Designing a nanobody against an archaeal CoA transferase

The starting design is a 119-residue nanobody (VHH) with no reliable predicted placement on its target, a CoA transferase from Archaea (possibly a single domain of it).

Target sequence: MPYRAFQAADGEVAIAVGSDAQWAKLVAALELTLPEDAEWSTNPSRVTDRVRVETCVAKAVAPLTRAEVEARLVGVPCAPVNRILEALDDAQAKATGARIETDGVPHVASPHRFHT

Starting nanobody: QVQLQESGGGLVQAGGSLRLSCAASGSSFLFITMGWYRQAPGKLRELVAAITILHRAVYADSVKGRFTISRDNAKNTVYLQMNSLKAEDTAVYYCNAKTFGGAGGRDYWGQGTQVTVSS

The two are predicted to dock like this:
Amino acid sequence: MPYRAFQAADGEVAIAVGSDAQWAKLVAALELTLPEDAEWSTNPSRVTDRVRVETCVAKAVAPLTRAEVEARLVGVPCAPVNRILEALDDAQAKATGARIETDGVPHVASPHRFHT
Amino acid sequence: QVQLQESGGGLVQAGGSLRLSCAASGSSFLFITMGWYRQAPGKLRELVAAITILHRAVYADSVKGRFTISRDNAKNTVYLQMNSLKAEDTAVYYCNAKTFGGAGGRDYWGQGTQVTVSS
Repeated sequence: MPYRAFQAADGEVAIAVGSDAQWAKLVAALELTLPEDAEWSTNPSRVTDRVRVETCVAKAVAPLTRAEVEARLVGVPCAPVNRILEALDDAQAKATGARIETDGVPHVASPHRFHT
Repeated sequence: QVQLQESGGGLVQAGGSLRLSCAASGSSFLFITMGWYRQAPGKLRELVAAITILHRAVYADSVKGRFTISRDNAKNTVYLQMNSLKAEDTAVYYCNAKTFGGAGGRDYWGQGTQVTVSS
């Protein structure tokens, strides 16, 4: 953690810290001012102190635009909430049965030849 | 080395329920979306449901109100609760996960799990 949306100056940005190394990158990139008693180097320690961790990150994100957050958080999973919703819209378009051939090979004839 | 492993498929009577699970392994990456597609013999693969990292979900019209998608981000696992099953729900169900990344990220696919709904 953190693993949530934060309010930036121009909208919401999702930030997903999946490792302690990504946390360290976030601290440096956002220039966080940590409380003197913060023991947040491990995910369990951040989860135990969730409210203070999230408040600290939220305070640093609030004055930045979503683009500024993304530009700073290289190597930390981060995206504007609208781009997450756009990924869902693409999936929904495929659900309407719009079939787009890719390499001239239809995928319908061979479910066991499912390519990545 | 990401692998998606589906479970929970099988044979069920019409009107019955099944719960599919898909666990991702071999990655510390979080997925921007996870979801379920299905393919019946002789038909195109279609999206059933997808859910974002922020727990926002979309459903195909044919399953709205009957199916519920959820995810556990701590376990890197996506679920599909399928209620009021119909014969037309018979298909191989594939787990899908998309990463963060340029150009829409990378797709990962499971091997599929068979769901068969009998009358």

Every structure and binding outcome here is a computer prediction, not a measurement. Residues are numbered sequentially along each chain, without an antibody numbering scheme. Each step modifies the running best, and its substitutions are kept only if it scores above that design.

What happens when the binder takes Leu30→Ile in CDR1, Leu54→Phe in CDR2 and Thr99→Asn in CDR3?

Result: The trio scores below the starting design. Neither version has a dependable pose, so contacts cannot explain why.

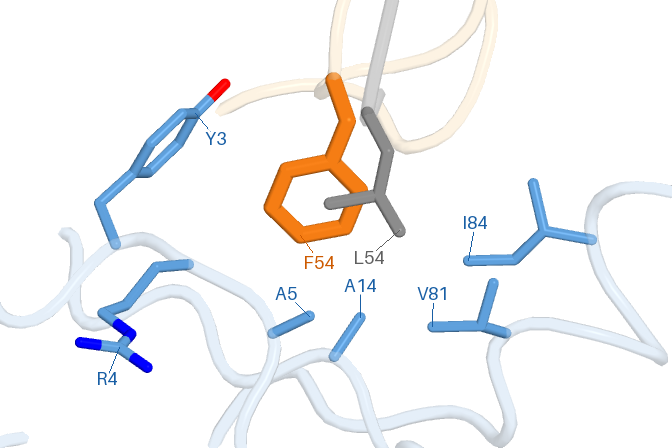
Leu54→Phe near target Tyr3, Val81 and Ile84, with the old side chain gray, the new one orange and target residues blue. Throughout, dashed lines are the polar contacts of just the one model drawn; the text follows the consensus of the predictions, so the two can differ.

What does Ser28→Asp in CDR1 do?

Result: It scores about level with the start and is not kept. The binder gains a negative charge, but its placement remains uncertain.

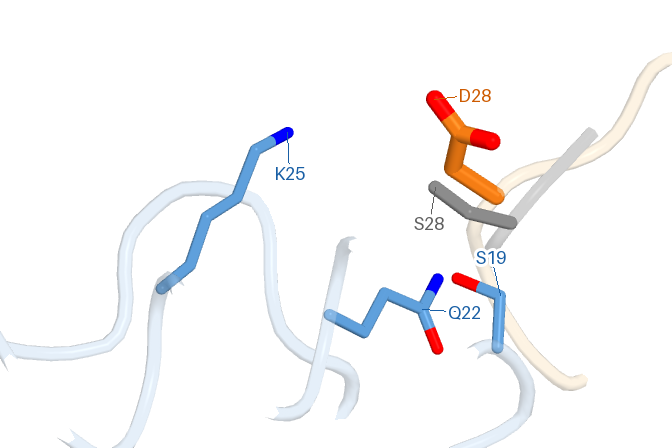
Ser28→Asp near target Ser19, Gln22 and Lys25, with the old binder overlaid on the new pose.

How does Ala50→Tyr in CDR2 fare?

Result: It is computed to be unfavorable. Tyrosine is much bulkier than alanine, but there is no trustworthy pose in which to judge its fit.

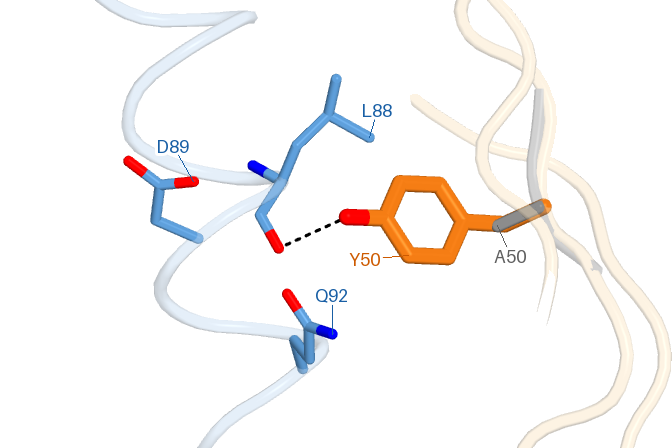
Ala50→Tyr near target Leu88, Asp89 and Gln92, with the old binder overlaid.

What about Thr33→Ile in CDR1 with Gly105→Glu and Arg106→Tyr in CDR3?

Result: This step is expected to enhance affinity and becomes the running best. A well-defined pose appears, in which binder Ile33 rests against target Ala87 and binder Glu105 forms a salt bridge with target Arg83. Binder Tyr106 makes no lasting contact. A nonpolar contact and a charge pair plausibly anchor the binder on this target helix, though no substitution can be credited alone.

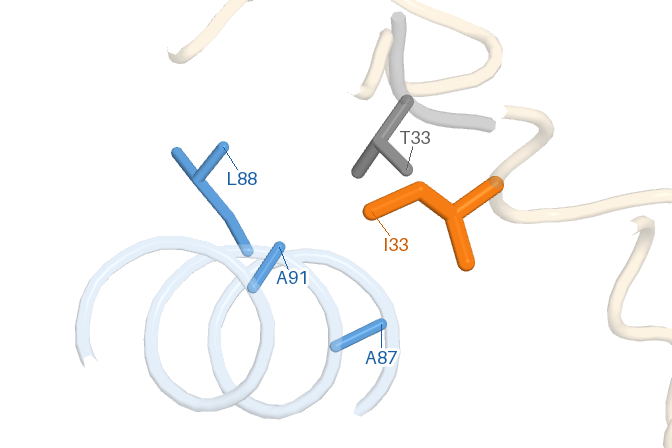
Thr33→Ile beside target Ala87, Leu88 and Ala91.

What follows from Gly102→Asn in CDR3?

Result: It is computed to be neutral and is set aside. Glycine has no stable partner, whereas asparagine grazes target Glu70 and Val74. The pose shifts and binder Leu30 loses its packing against target Cys78 and Ala79, perhaps cancelling any gain.

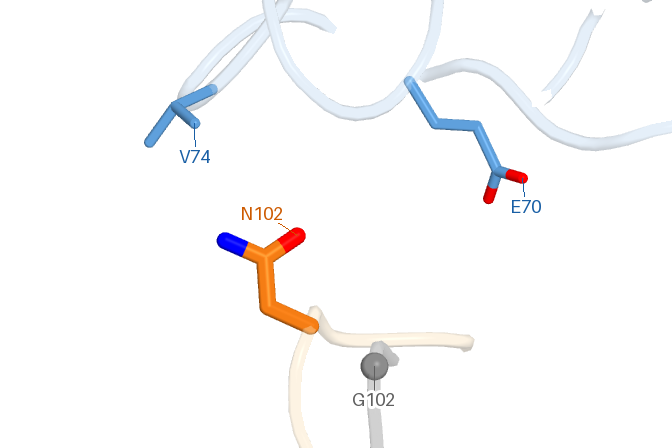
Gly102→Asn beside target Glu70 and Val74.

How does CDR2 respond to Ala50→Arg?

Result: The substitution is expected to reduce affinity. Alanine lightly touches target Ala91, and with arginine the binder no longer has a reliable pose. A long, charged side chain may not fit so near the helix.

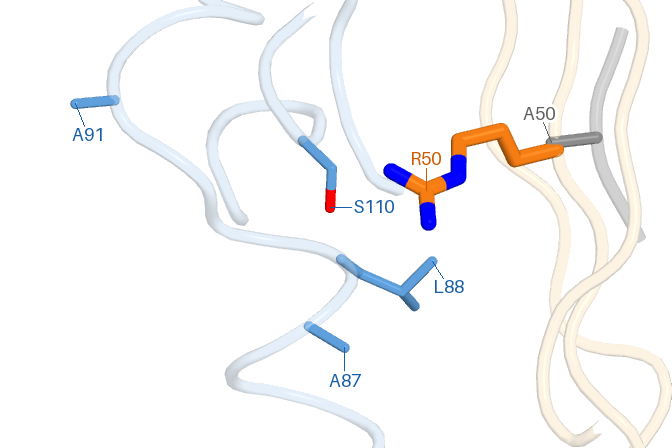
Ala50→Arg near target Ala87, Leu88 and Ala91.

What does Ser28→Asp do in the present running best?

Result: It is computed to be favorable and is kept. Serine brushes target Gly75, while aspartate brushes target Gln22 and Pro77 in a shifted pose. Binder Asn73 also loses a hydrogen bond to target Tyr3. These contacts do not explain the gain, but a once-neutral substitution can evidently matter in a new background.

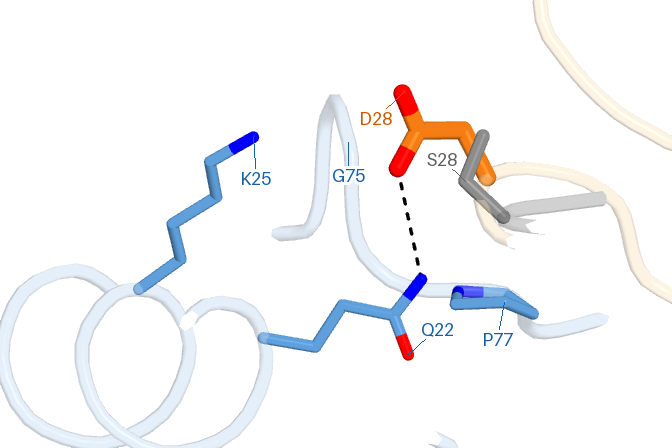
Ser28→Asp near target Gln22, Gly75 and Pro77, with the old binder overlaid.

What happens with Leu30→Ile alone?

Result: It scores below the running best. Leucine lies against target Pro77, Cys78 and Ala79, whereas isoleucine meets target Gly18. As the pose shifts, binder Asp28, Ile53 and Leu54 gain contacts with target Gln22, Ala16 and Arg4, respectively. However, binder Ile53 and Leu54 leave target Ile84, and binder Leu47 leaves target Lys94. Branching nearer the backbone seems to suit this spot less well.

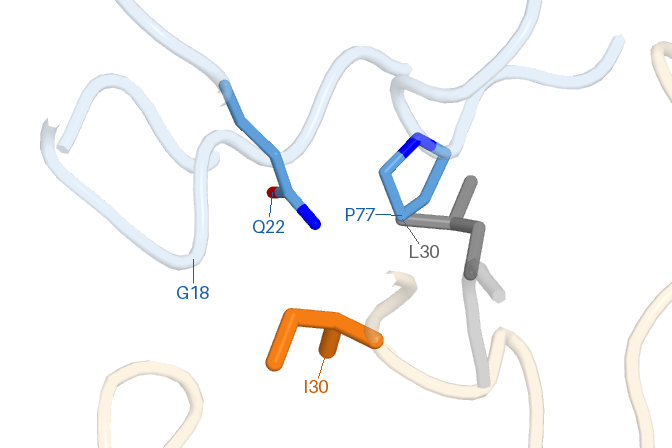
Leu30→Ile near target Gly18, Gln22 and Pro77, with the old binder overlaid.

What is the effect of Phe100→Tyr in CDR3?

Result: It is expected to enhance affinity and is carried forward. Despite a shift in pose, the ring still lies against target Ala79, Pro80 and Arg83. It adds packing with target Glu70 and Cys78 and a hydrogen bond to that glutamate. The new hydroxyl probably helps by giving the acid a donor.

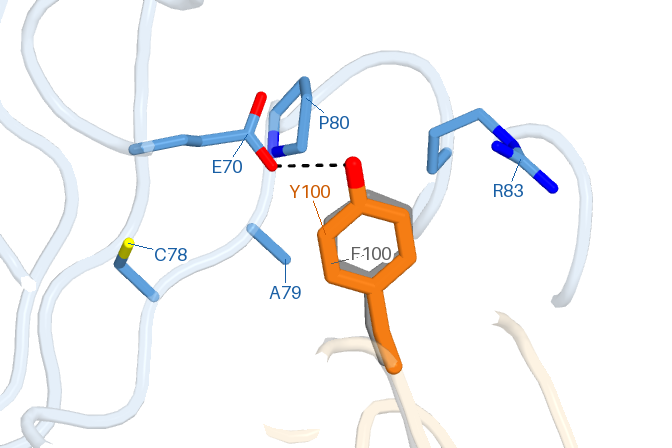
Phe100→Tyr among target Glu70, Cys78, Ala79, Pro80 and Arg83.

How does Val58→His in CDR2 fare?

Result: It is computed to be unfavorable. Valine spans target Leu88, Ala91 and Gln92, but histidine, in a shifted pose, retains only the glutamine. A polar ring appears to match this largely nonpolar patch poorly.

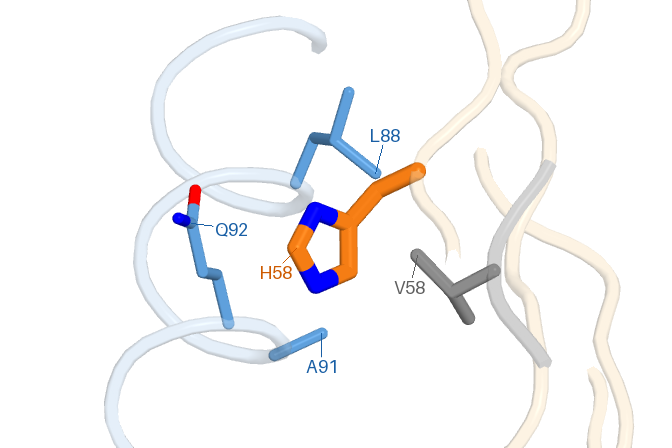
Val58→His beside target Leu88, Ala91 and Gln92.

What does Leu54→Phe do by itself?

Result: It scores above the running best and is kept. Leucine contacts target Val81 and Ile84, and phenylalanine only the latter. The pose shifts, and binder Tyr100 loses target Cys78. The ring may cover target Ile84 better, but the contacts give no clear reason for the gain.

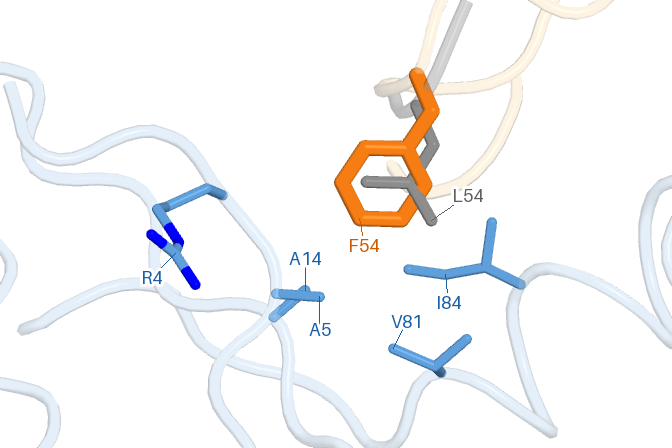
Leu54→Phe near target Ala14, Val81 and Ile84.

And Arg56→Trp, in the same loop?

Result: This is expected to reduce affinity sharply. Arginine leans on target Leu88, and with tryptophan the pose becomes uncertain. A rigid double ring may be unable to lie where the flexible chain does.

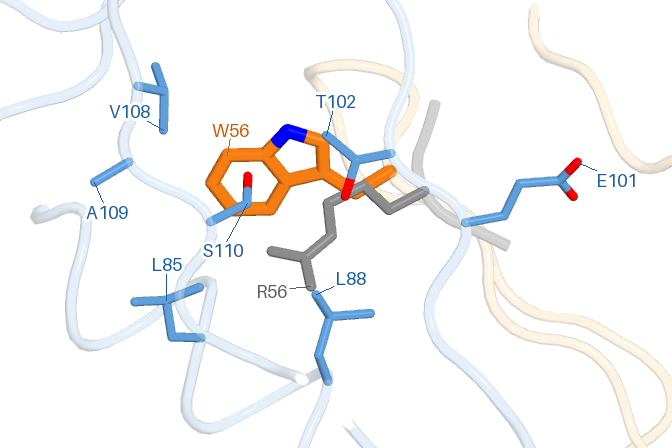
Arg56→Trp near target Leu85, Leu88 and Val108.

What if CDR2 takes Ile53→Arg, Arg56→Pro and Tyr59→Gly together?

Result: The design scores far below the running best and adopts a different pose. Binder residue 53 trades target Ile84 for packing against target Tyr3 and a hydrogen bond to its backbone, while bringing a like charge near target Arg50. Binder Pro56 loses target Leu88. Binder residue 59 swaps a faint contact with target Ala95 for a backbone hydrogen bond to target Gln92. Lost nonpolar packing and charge repulsion may outweigh the new bonds, though the three effects cannot be separated.

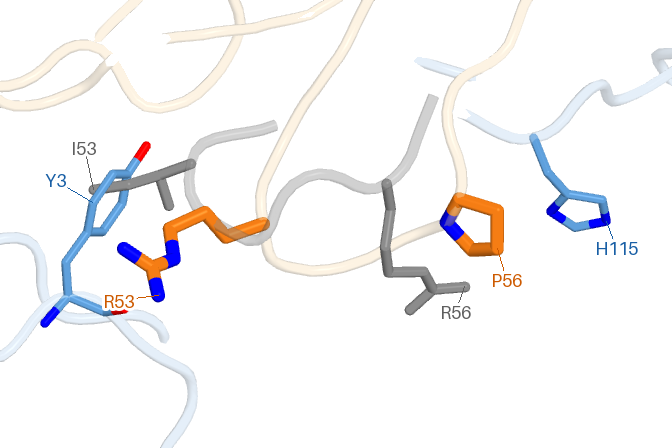
Ile53→Arg and Arg56→Pro with target Tyr3 and His115, and the old binder overlaid.

What if Phe29→Asp in CDR1 accompanies Tyr100→Arg and Gly102→Asn in CDR3?

Result: The combination is computed to be favorable, and all three are kept. Binder Arg100 replaces the hydrogen bond to target Glu70 with a salt bridge and still lies against target Ala79 and Pro80, although close to the like charge of target Arg83. Binder Asn102 hydrogen-bonds to the backbone of target Glu70, where glycine had no partner. Binder residue 29 only skims target Pro77 either way, and binder Ile32 loses target Ala87. The two polar links plausibly drive the gain, but neither is isolated here.

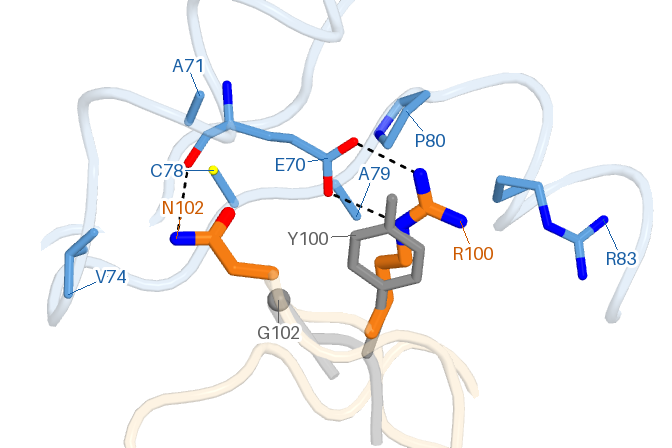
Tyr100→Arg and Gly102→Asn near target Glu70, Ala79, Pro80 and Arg83.

How do Asp28→Glu, Phe54→Val and Asp107→Ser, one in each CDR, fare together?

Result: They are computed to be strongly unfavorable. Binder residue 28 gives up packing against target Gly75 for glancing contacts with target Gln22 and Pro77, and binder residue 54 moves from target Ile84 to Val81. Binder residue 107, previously unengaged, bonds backbone to backbone with target His112. The shifted pose adds packing with target Leu85, Leu88 and Arg99, but binder Leu47 and Val58 both lose target Ala91, and the leucine also loses target Lys94. The new contacts apparently do not repay these losses.

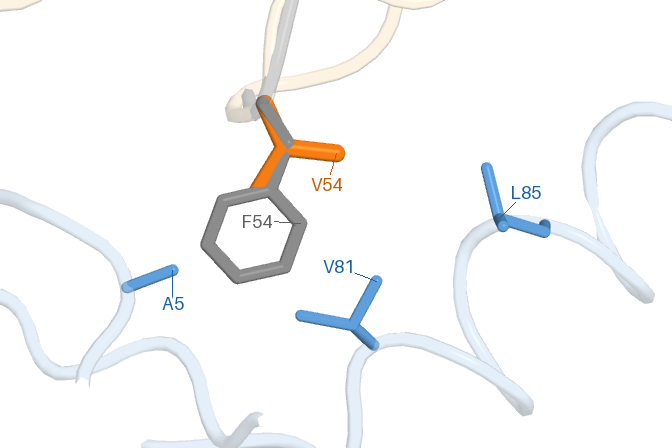
Phe54→Val near target Ala5, Val81 and Leu85, with the old binder overlaid.

What does one extra carbon, Val58→Ile, do in CDR2?

Result: It scores far below the running best. Isoleucine keeps target Leu88 and Gln92 but loses target Ala91. The pose shifts, and although binder Ile33 gains target Leu88, binder Leu47 leaves target Lys94 and binder Asn102 loses its bond to target Glu70. The site seems so snug that a little added bulk disturbs distant contacts.

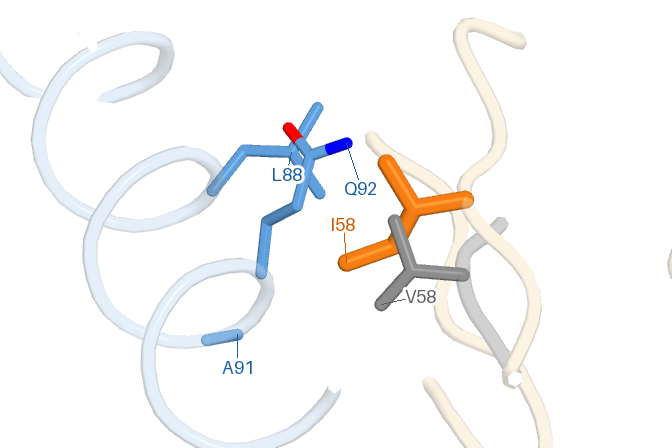
Val58→Ile beside target Leu88, Ala91 and Gln92.

What about Ala103→Gly in CDR3?

Result: Predicted affinity is about unchanged, so alanine stays. Neither residue engages the target steadily, which probably explains the indifference.

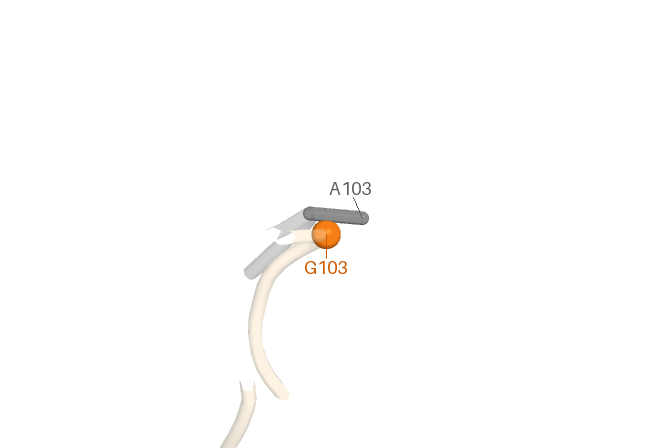
Ala103→Gly, with no target residue close enough to draw.

The best design overall scores far above the start and has a confidently predicted interface. It carries Ser28→Asp, Phe29→Asp, Thr33→Ile, Leu54→Phe, Phe100→Arg, Gly102→Asn, Gly105→Glu and Arg106→Tyr.

Final nanobody: QVQLQESGGGLVQAGGSLRLSCAASGSDDLFIIMGWYRQAPGKLRELVAAITIFHRAVYADSVKGRFTISRDNAKNTVYLQMNSLKAEDTAVYYCNAKTRGNAGEYDYWGQGTQVTVSS

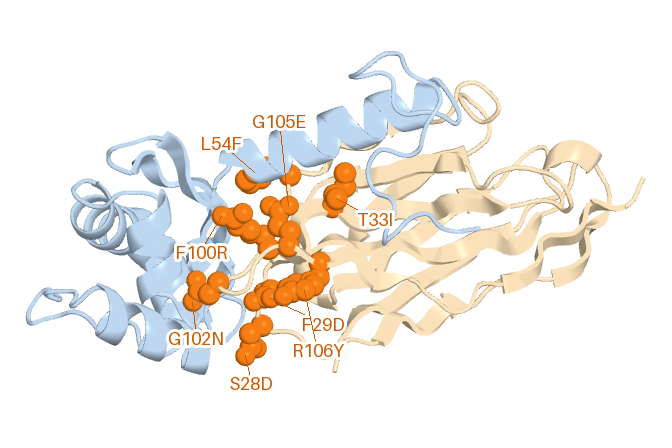
The final complex, with the target pale blue, the binder pale orange and side chains that differ from the start as orange spheres.

The predictions favor a binder that covers the target's helical surface from Ile84 to Ala95 with closely fitted, mostly nonpolar side chains. Binder Ile32, Thr52, Ile53 and Phe54 gather around target Ile84, binder Ile33 meets target Ala87, and the flexible binder Arg56 lies on target Leu88. A compact valine at binder position 58 fits target Leu88, Ala91 and Gln92, while the binder's framework Tyr37 and Leu47 reach target Lys94. Off this surface, leucine at binder position 30 suits target Pro77 and Cys78, and aspartate is preferred to serine at position 28, beside target Gly75.

In CDR3 the predictions favor complementary polar groups: a positive charge at 100 and a hydrogen-bonding side chain at 102 for target Glu70, and an acid at 105 for target Arg83. They disfavor bulky residues at binder position 50, isoleucine at 30, tryptophan at 56, and histidine or isoleucine at 58, as well as combinations that gain new contacts while giving up packing on target Ile84.